# Side-chain edits at an antibody interface with a thioredoxin family protein

The target was a thioredoxin family protein from a Flavobacteriales bacterium: MFTKKNYISLFIIFLLSYNSYSQKEGWLTGFPDVFEKSIKENKPIMANFTGSDWCGWCIRLDKAVFQTEEFKKWAKENVILLELDFPRRKKLEPNLEATNNELQNIFQVRGFPTVWIFSVTKTEDDKFSINANLSNPFQKMGYMGSAKDFISKADYIIEKMNEIY

The starting antibody Fv, with heavy (HC) and light (LC) chains each numbered sequentially, was: VH: EVQLVESGGGLVKPGGSLKLSCAASGFTTSTYYLSWVRQSPEKRLEWVAEVDQDGDNKYYPDTLTGRFTISRDNAKNTLYLEMTSLRSEDTAMYYCASNEGSIEYWGQGTLVTVSA VL: DIVMTQSPSSLAVSVGEKVTMSCRSSQSLYYTRSKLDRLAWFQQKPGQSPKMLIYWASKRYSGVPDRFTGSGSGTDFTLTISSVQAEDLAVYYCKQDLDEPTFGGGTKLEIK

Modelled complex:
């Protein structure tokens, strides 16, 4: 794997899931269809690693940002939304759980909520390269209590990504 | 067995500073939020600070912002609270707690007394 | 901030009696996406730290006896002890974490 000093390209082998799961209020679940959509629309992926039924700050982020009309309008124009839920009171469909766990491991997510903005490049034969800097994670966001502030930070991240990738 | 053990409490004059520690064992701390909650002499419980699983996001009530700093060291399984500009109303038992959907495990507390 | 109001402030009962205590929030604690009320109950025995009894309004925490029942939704919540035991002498607190966490003032249960 050859990358620029602060950037890591990762290859993901998809064994089971070639179909996107049902959208939930503009959010996709599962992959690789999310990656294809990102490339087709030339929009980065905003991935929300969340605990929908236990994580208090995840719930507060959802209410303060993701459920606002300001964020929904901005997101429709600027990103592909990917939900990565890790519930404790319900069971996910096994393939969805497996794909969520795989991305959690790739992005080394240990704290919730965690939001990653990343881009993908298609290589060969259903393989994807993820453009994310794990060592200096400027593409990573946590809780923010204002949709305006969250969007401003996301716009900055996307602008910086466009300069690098 | 889950254990949370606080230390660093004591008597301090108004305007002074203290750093509290909480040693955690018996669970994987990286899957839990860690919190400080205090109990006044009148037995009122008040959330003081919280930090997410990896230490990146830190949260405080507005009334304490700027005076208290929470941090965690997951390699040592230890939570910290740095308190500055202490006031008499900060006198309380300070509890370390873990949060997995609600505050589930509490330490035994460390007493902070702020008195002239 | 969400204000939590508990009542009564204290009560005294005999062993074997049923007790109820109330917790009221200034705003609904219901989160529509998870369909759960973000309300918990804690027990604090004399000289001890608080311990969780109930989470999500009605779910008993592991090891909590069946005599403890949480109920209610929205803004009105109740903790019921169906047959009080001597070891239930404690202060009982409710707490919300739909927003920045806040606690009720507590209900002191005394045993006659």
């Amino acid at each position: 794997m050859f990358t620029k000093k602060n950037y890591i390209s990762l290859f993901i082998i998809f064994l089971l899931s070639y179909n996107s799961y049902s959208q939930k209020e503009g959010w996709l679940t599962g992959f690789p269809d999310v990656f294809e959509k990102s490339i087709k629309e030339n929009k980065p992926i905003m991935a929300n690693f969340t605990g929908s039924d236990w994580c208090g700050w995840c719930i507060r982020l959802d209410k303060a940002v993701f459920q606002t009309e300001e964020f929904k309008k901005w997101a429709k124009e600027n990103v592909i939304l990917l939900e990565l839920d890790f519930p404790r009171r319900k069971k996910l469909e096994p393939n969805l759980e497996a794909t969520n766990n795989e991305l959690q491991n790739i992005f080394q997510v240990r704290g919730f909520p965690t939001v990653w903005i990343f881009s993908v490049t298609k290589t060969e034969d259903d393989k994807f390269s993820i453009n994310a800097n794990l060592s200096n994670p400027f593409q990573k966001m946590g809780y923010m209590g204002s949709a305006k502030d969250f969007i401003s930070k996301a716009d900055y991240i996307i602008e910086k990504m466009n300069e690098i990738y | 067995e889950v254990q949370l053990v606080e230390s660093g409490g004591g008597l301090v004059k108004p305007g002074g500073s203290l750093k509290l520690s909480c040693a955690a064992s018996g669970f994987t701390t990286s899957t839990y939020y860690l919190s400080w909650v205090r109990q006044s002499p009148e037995k009122r419980l008040e959330w003081v600070a919280e930090v997410d699983q990896d230490g990146d996001n830190k949260y405080y009530p507005d009334t304490l912002t700027g005076r208290f700093t929470i941090s965690r060291d997951n390699a040592k399984n230890t939570l910290y609270l740095e308190m500055t500009s202490l006031r008499s109303e900060d006198t309380a038992m300070y509890y370390c707690a873990s949060n997995e959907g609600s505050i589930e495990y509490w330490g035994q507390g460390t007493l902070v007394t702020v008195s002239a | 901030d969400i204000v939590m109001t508990q009542s009564p402030s204290s009560l005294a009962v005999s062993v074997g009696e049923k007790v109820t205590m109330s917790c009221r929030s200034s705003q609904s604690l219901y989160y529509t996406r998870s369909k759960l009320d973000r309300l918990a109950w804690f027990q604090q025995k004399p000289g001890q730290s608080p311990k969780m009894l109930i989470y999500w309004a009605s779910k008993r925490y592991s090891g909590v006896p069946d005599r403890f029942t949480g109920s209610g939704s929205g803004t009105d919540f109740t903790l019921t002890i169906s047959s009080v035991q001597a070891e239930d002498l404690a202060v009982y607190y409710c707490k919300q974490d739909l927003d920045e966490p806040t606690f009720g003032g507590g209900t002191k249960l005394e045993i006659k």

All structures and effects on binding were computational predictions, not measurements.

## The surfaces around target Trp57 and Ile59

The first candidate carried HC Tyr33→Phe + HC Asn57→Leu + LC Ser34→Phe + LC Asp97→Ser. HC Tyr33 had rested against Cys55 and Trp57 (residues without a chain label are the target's) and hydrogen-bonded to the Phe112 backbone. Much weaker binding was computed. No reliable binding pose emerged, so contacts could not explain the loss.

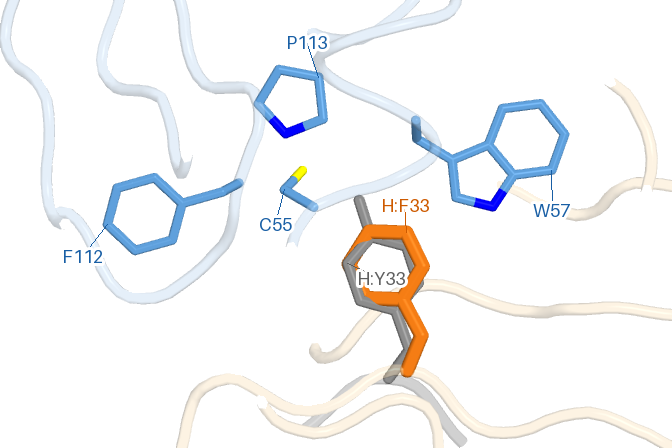
HC Tyr33→Phe is shown beside Cys55, Trp57 and Phe112, with the old side chain gray, the new one orange and target residues blue. These views use one predicted model apiece and draw its polar contacts as dashes; a bond that most other predictions lack is treated as absent in the text.

The next candidate combined HC Ser30→Arg + HC Tyr59→Leu + LC Tyr31→Leu. HC Tyr59 had touched Trp57 and Tyr143, while LC Tyr31 had met Ile59 and Lys63 and hydrogen-bonded to Asp62. Binding was expected to fall far below that of the incumbent, the best design so far. The leucines retained Trp57 and Ile59 but not the other partners, suggesting that they lacked tyrosine's reach and polar tip.

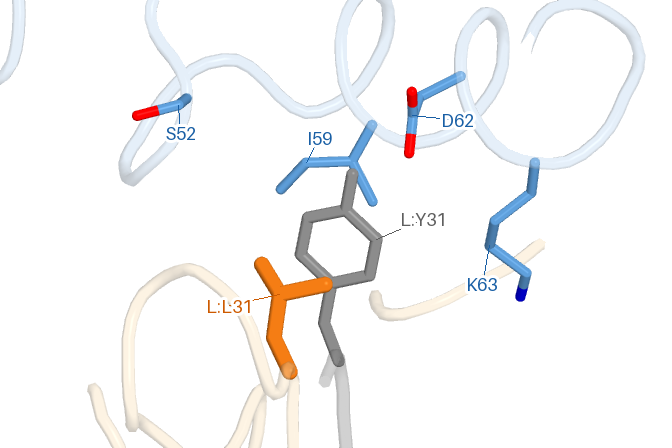
LC Tyr31→Leu is shown with Ile59, Asp62 and Lys63.

HC Tyr33→Met + HC Glu50→Val + LC Asp97→Glu + LC Pro101→Asp altered two neighbours each of Trp57 and Arg60. HC Glu50 had hydrogen-bonded to Trp57, and the LC Asp97 backbone to Arg60. Per the model, binding moved sharply downward. Valine's side chain cannot hydrogen-bond, but without a dependable structure the cause remained uncertain.

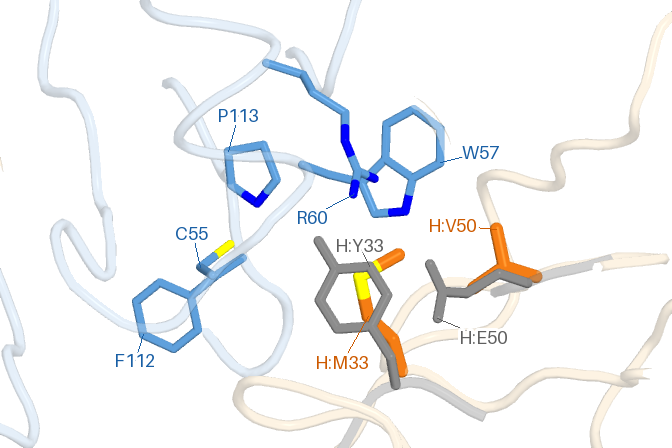
HC Tyr33→Met + HC Glu50→Val are laid onto the earlier pose beside Cys55, Trp57 and Arg60.

In HC Gln53→Pro + LC Tyr31→Phe + LC Lys59→Asn, the glutamine had bonded to the Phe112 backbone and the tyrosine to Asp62, while the lysine had lain near Arg89. The prediction suggested that the set hurt binding. Proline touched Arg110 and Gly111, and phenylalanine kept Ile59, but both hydrogen bonds vanished, probably outweighing any relief of repulsion from Arg89.

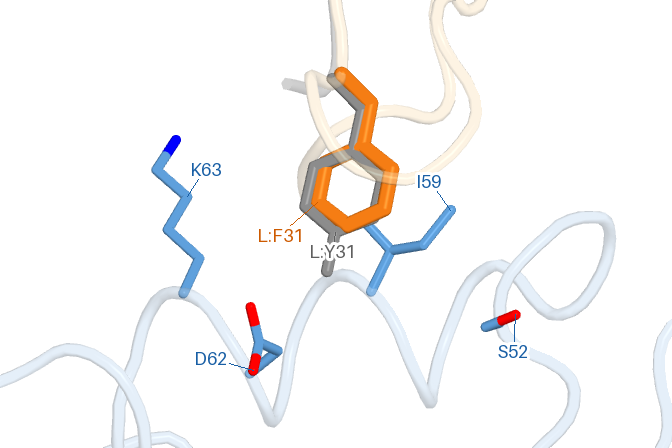
LC Tyr31→Phe is shown with Ile59, Asp62 and Lys63.

## The heavy-chain loops near target Trp54 and Arg88

HC Tyr33→Arg + HC Gly101→Pro + LC Asp97→Ile + LC Glu100→Asp replaced the ring against Trp57, a glycine grazing Trp54 and two acids near Arg60. Predicted binding strength was far lower than the incumbent's. The antibody could not be placed with confidence, leaving the responsible edit unknown.

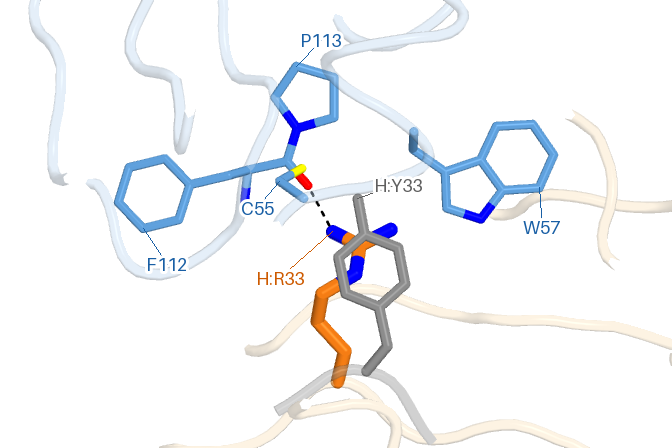
HC Tyr33→Arg is shown with Cys55, Trp57 and Phe112.

HC Thr31→Arg + HC Asn57→Gln + HC Gly101→Met + HC Ser102→Gly followed. The first three positions had only brushed the target, near Arg88, Tyr143 and Trp54 respectively, and the serine had no stable partner. The screen predicted stronger binding, and this candidate became the incumbent. HC Met101 lay against Arg89, and the HC Arg31 backbone bonded to Arg88 despite their like charges. These additions apparently outweighed losses elsewhere, including the salt bridge from HC Asp56 to Lys140.

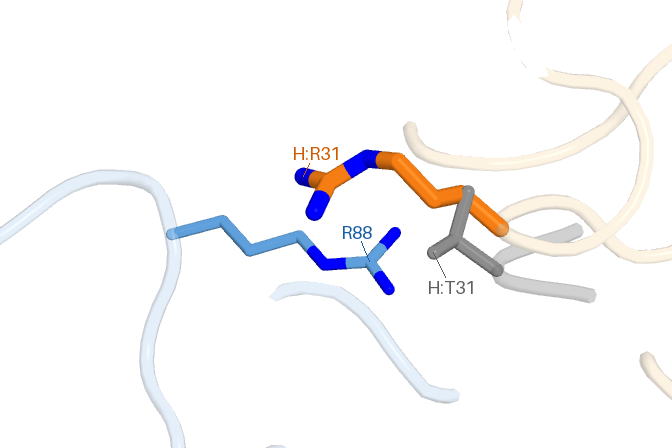
HC Thr31→Arg is shown with Arg88.

HC Arg31→Lys + HC Met101→Gly + LC Arg38→Phe changed those new partners of Arg88 and Arg89, along with an arginine touching Ile59. The computed result was much weaker binding. Phenylalanine met Asp53 and Ile59, and glycine formed a backbone hydrogen bond with Trp54. However, the methionine packing disappeared and lysine scarcely reached Arg88, so a looser hold on that loop may have been responsible.

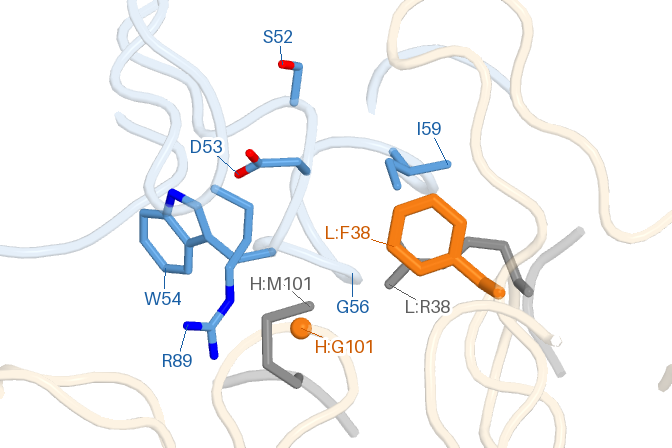
LC Arg38→Phe + HC Met101→Gly are shown with Asp53, Trp54, Ile59 and Arg89.

## The flanks at target Tyr143 and Asp62

In HC Asp56→Trp + HC Tyr59→Leu + LC Pro101→His, the aspartate had lacked a steady contact, the tyrosine had spanned Trp57 and Tyr143, and the proline had skimmed Arg60. Binding was expected to stay about level with the incumbent, which was retained. Tryptophan covered Lys140, Met141 and Gly142, and leucine kept both aromatic partners. Lost hydrogen bonds to Arg88 and Arg60 perhaps cancelled the added packing.

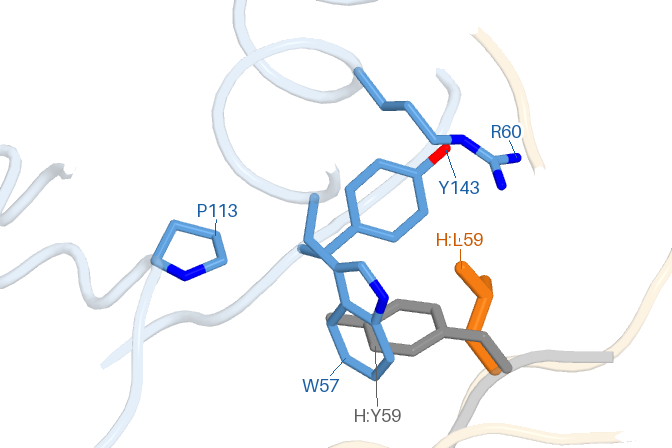
HC Tyr59→Leu is shown with Trp57, Arg60 and Tyr143.

The next set was HC Tyr59→Ile + LC Tyr31→Phe + LC Arg33→Asp + LC Asp97→Glu. LC Arg33 had formed salt bridges with Asp62 and Glu83 while lying against Lys24. Modelled binding dropped steeply. In a shifted pose, the new aspartate paired with Lys24 but approached Asp62, and LC Glu97 lost hold of Arg60. Placing an acid beside Asp62 while removing its hydrogen-bond donor plausibly contributed.

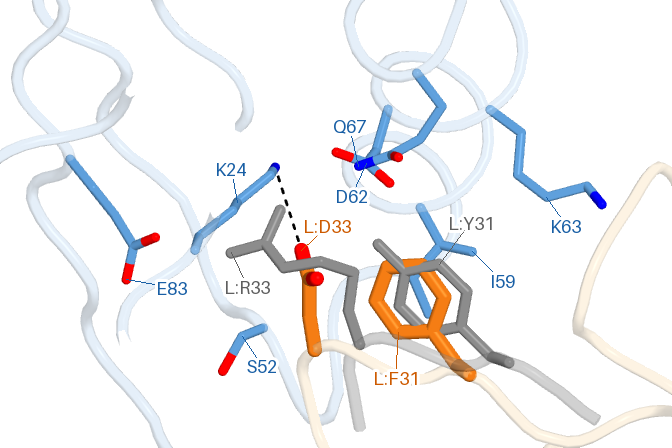
LC Arg33→Asp + LC Tyr31→Phe are shown with Lys24, Ile59, Asp62 and Glu83.

HC Gln57→Thr + LC Tyr55→Ser + LC Pro101→Trp exchanged residues in glancing contact with Tyr143, Arg89 and Arg60, respectively. In the calculation, this seemed to hurt binding badly. None of the replacements gained a firm contact, and HC Met101 no longer packed against Arg89, pointing to a possible indirect disturbance.

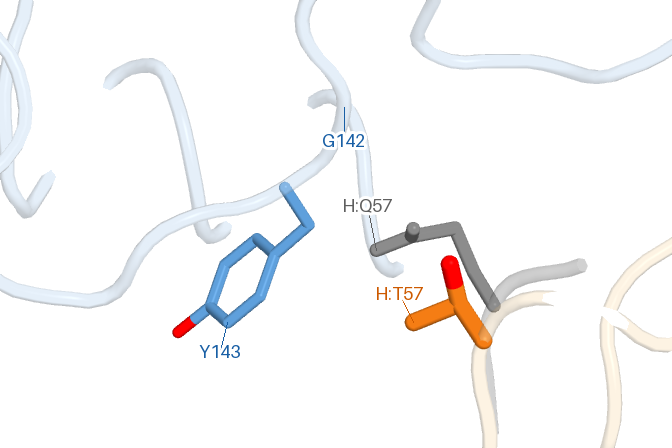
HC Gln57→Thr is shown with Gly142 and Tyr143.

## The target's Trp57 helix and neighbouring loops

LC Arg38→Tyr alone replaced a side chain resting on Ile59. Predicted binding strength exceeded the incumbent's, and the edit was carried forward. Tyrosine kept that contact, while the heavy chain gained packing against Trp54, Cys55 and Arg110. A neutral ring probably suited hydrophobic Ile59 better than a charge did; any similar benefit from phenylalanine could earlier have been masked by its accompanying edits.

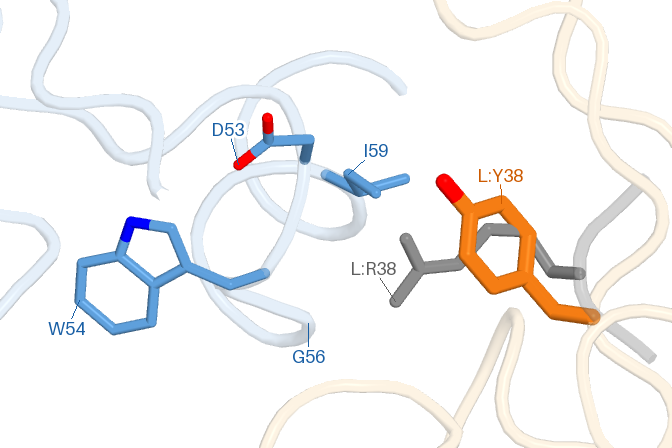
LC Arg38→Tyr is shown with Asp53, Trp54 and Ile59.

HC Tyr33→Phe + HC Asp52→Gln + HC Glu100→Asn came next. The tyrosine had bonded to the Phe112 backbone, the aspartate had grazed Gly111 and Phe112, and the glutamate had formed salt bridges with Arg88 and Arg89. The screen predicted strengthened binding, making this the incumbent. Phenylalanine contacted Trp54, Cys55 and Trp57, glutamine bonded to the Phe112 and Pro113 backbones, and asparagine bonded to Arg88 and, through its backbone, Arg89. The longer glutamine may have taken over the lost hydroxyl's role, although no edit was tested alone.

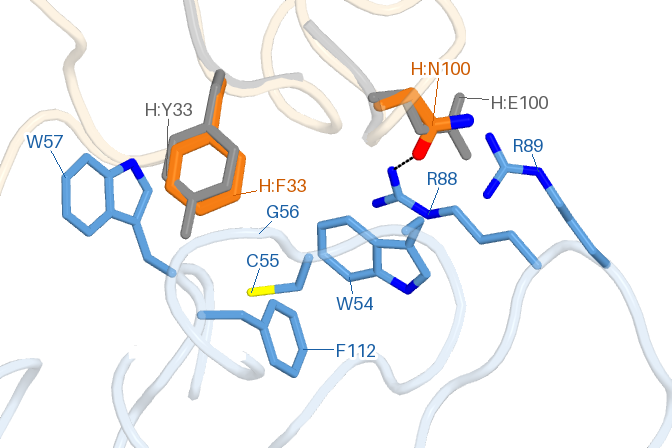
HC Tyr33→Phe + HC Glu100→Asn are shown with Trp54, Trp57, Arg88 and Arg89.

HC Tyr59→Met + HC Gly102→Glu + LC Leu98→Asp changed the ring against Trp57 and Tyr143, a glycine near Arg89 and a leucine on Lys63. Weaker binding was computed. Aspartate formed a salt bridge with Lys63, but methionine missed Tyr143 and glutamate hardly engaged Arg89. The new charge pair apparently could not repay the lost packing and lost light-chain hydrogen bonds.

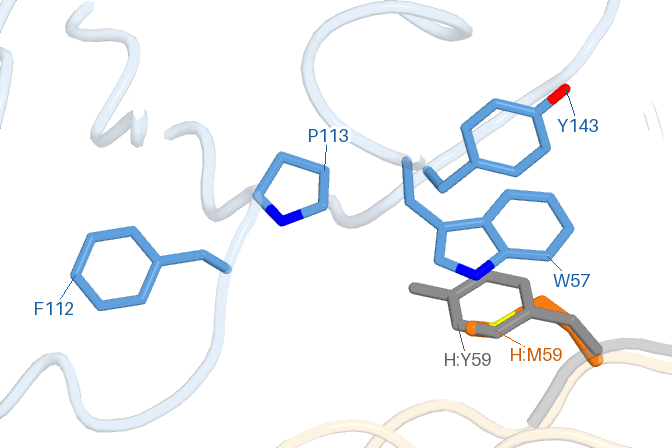
HC Tyr59→Met is shown with Trp57 and Tyr143.

HC Glu50→Asn shortened and neutralized a hydrogen-bond partner of Trp57. Binding was expected to decrease relative to the incumbent. Asparagine still bonded to Trp57 and also packed against it, while light-chain contacts with Lys63 and Asp53 were lost. The longer, charged glutamate was perhaps the better acceptor for the indole NH.

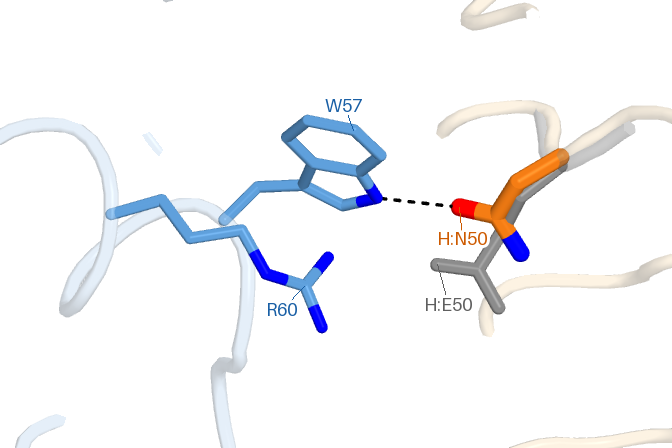
HC Glu50→Asn is shown with Trp57 and Arg60.

## The interface as a whole

The best design combined HC Thr31→Arg + HC Tyr33→Phe + HC Asp52→Gln + HC Asn57→Gln + HC Glu100→Asn + HC Gly101→Met + HC Ser102→Gly + LC Arg38→Tyr. It was predicted to bind far better than the start, through a confidently modelled interface.

Its sequence was: VH: EVQLVESGGGLVKPGGSLKLSCAASGFTTSRYFLSWVRQSPEKRLEWVAEVQQDGDQKYYPDTLTGRFTISRDNAKNTLYLEMTSLRSEDTAMYYCASNNMGIEYWGQGTLVTVSA VL: DIVMTQSPSSLAVSVGEKVTMSCRSSQSLYYTRSKLDYLAWFQQKPGQSPKMLIYWASKRYSGVPDRFTGSGSGTDFTLTISSVQAEDLAVYYCKQDLDEPTFGGGTKLEIK

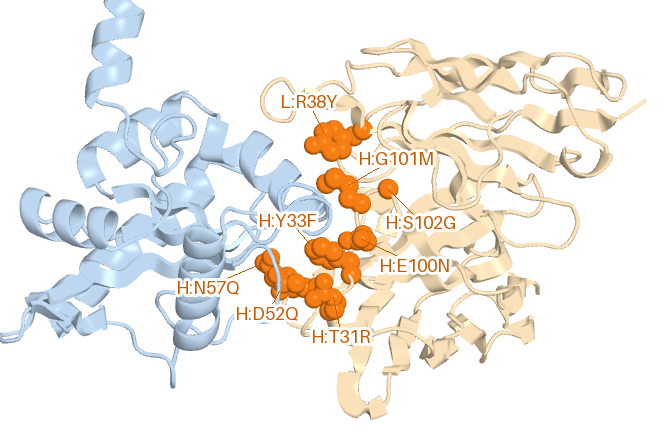
The final complex is shown with the target pale blue, the antibody pale orange and the altered side chains as orange spheres.

The predictions favored surrounding Trp57 with aromatic rings at HC positions 33 and 59 and glutamate at HC 50. Glutamines at HC 52 and 53 suited the backbone around Phe112, while HC Arg31, HC Asn100 and HC Met101 held Arg88 and Arg89 without salt bridges. The preferred light chain set tyrosines at LC 31 and 38 against Ile59, LC Arg33 against Asp62, and LC Asp97 against Arg60.

Only the preferences at HC 50 and LC 38 rested on single edits. With that caution, the predictions argued against replacing HC Glu50, LC Tyr31 or LC Asp97, placing an acid beside Asp62, or giving up the methionine at HC 101.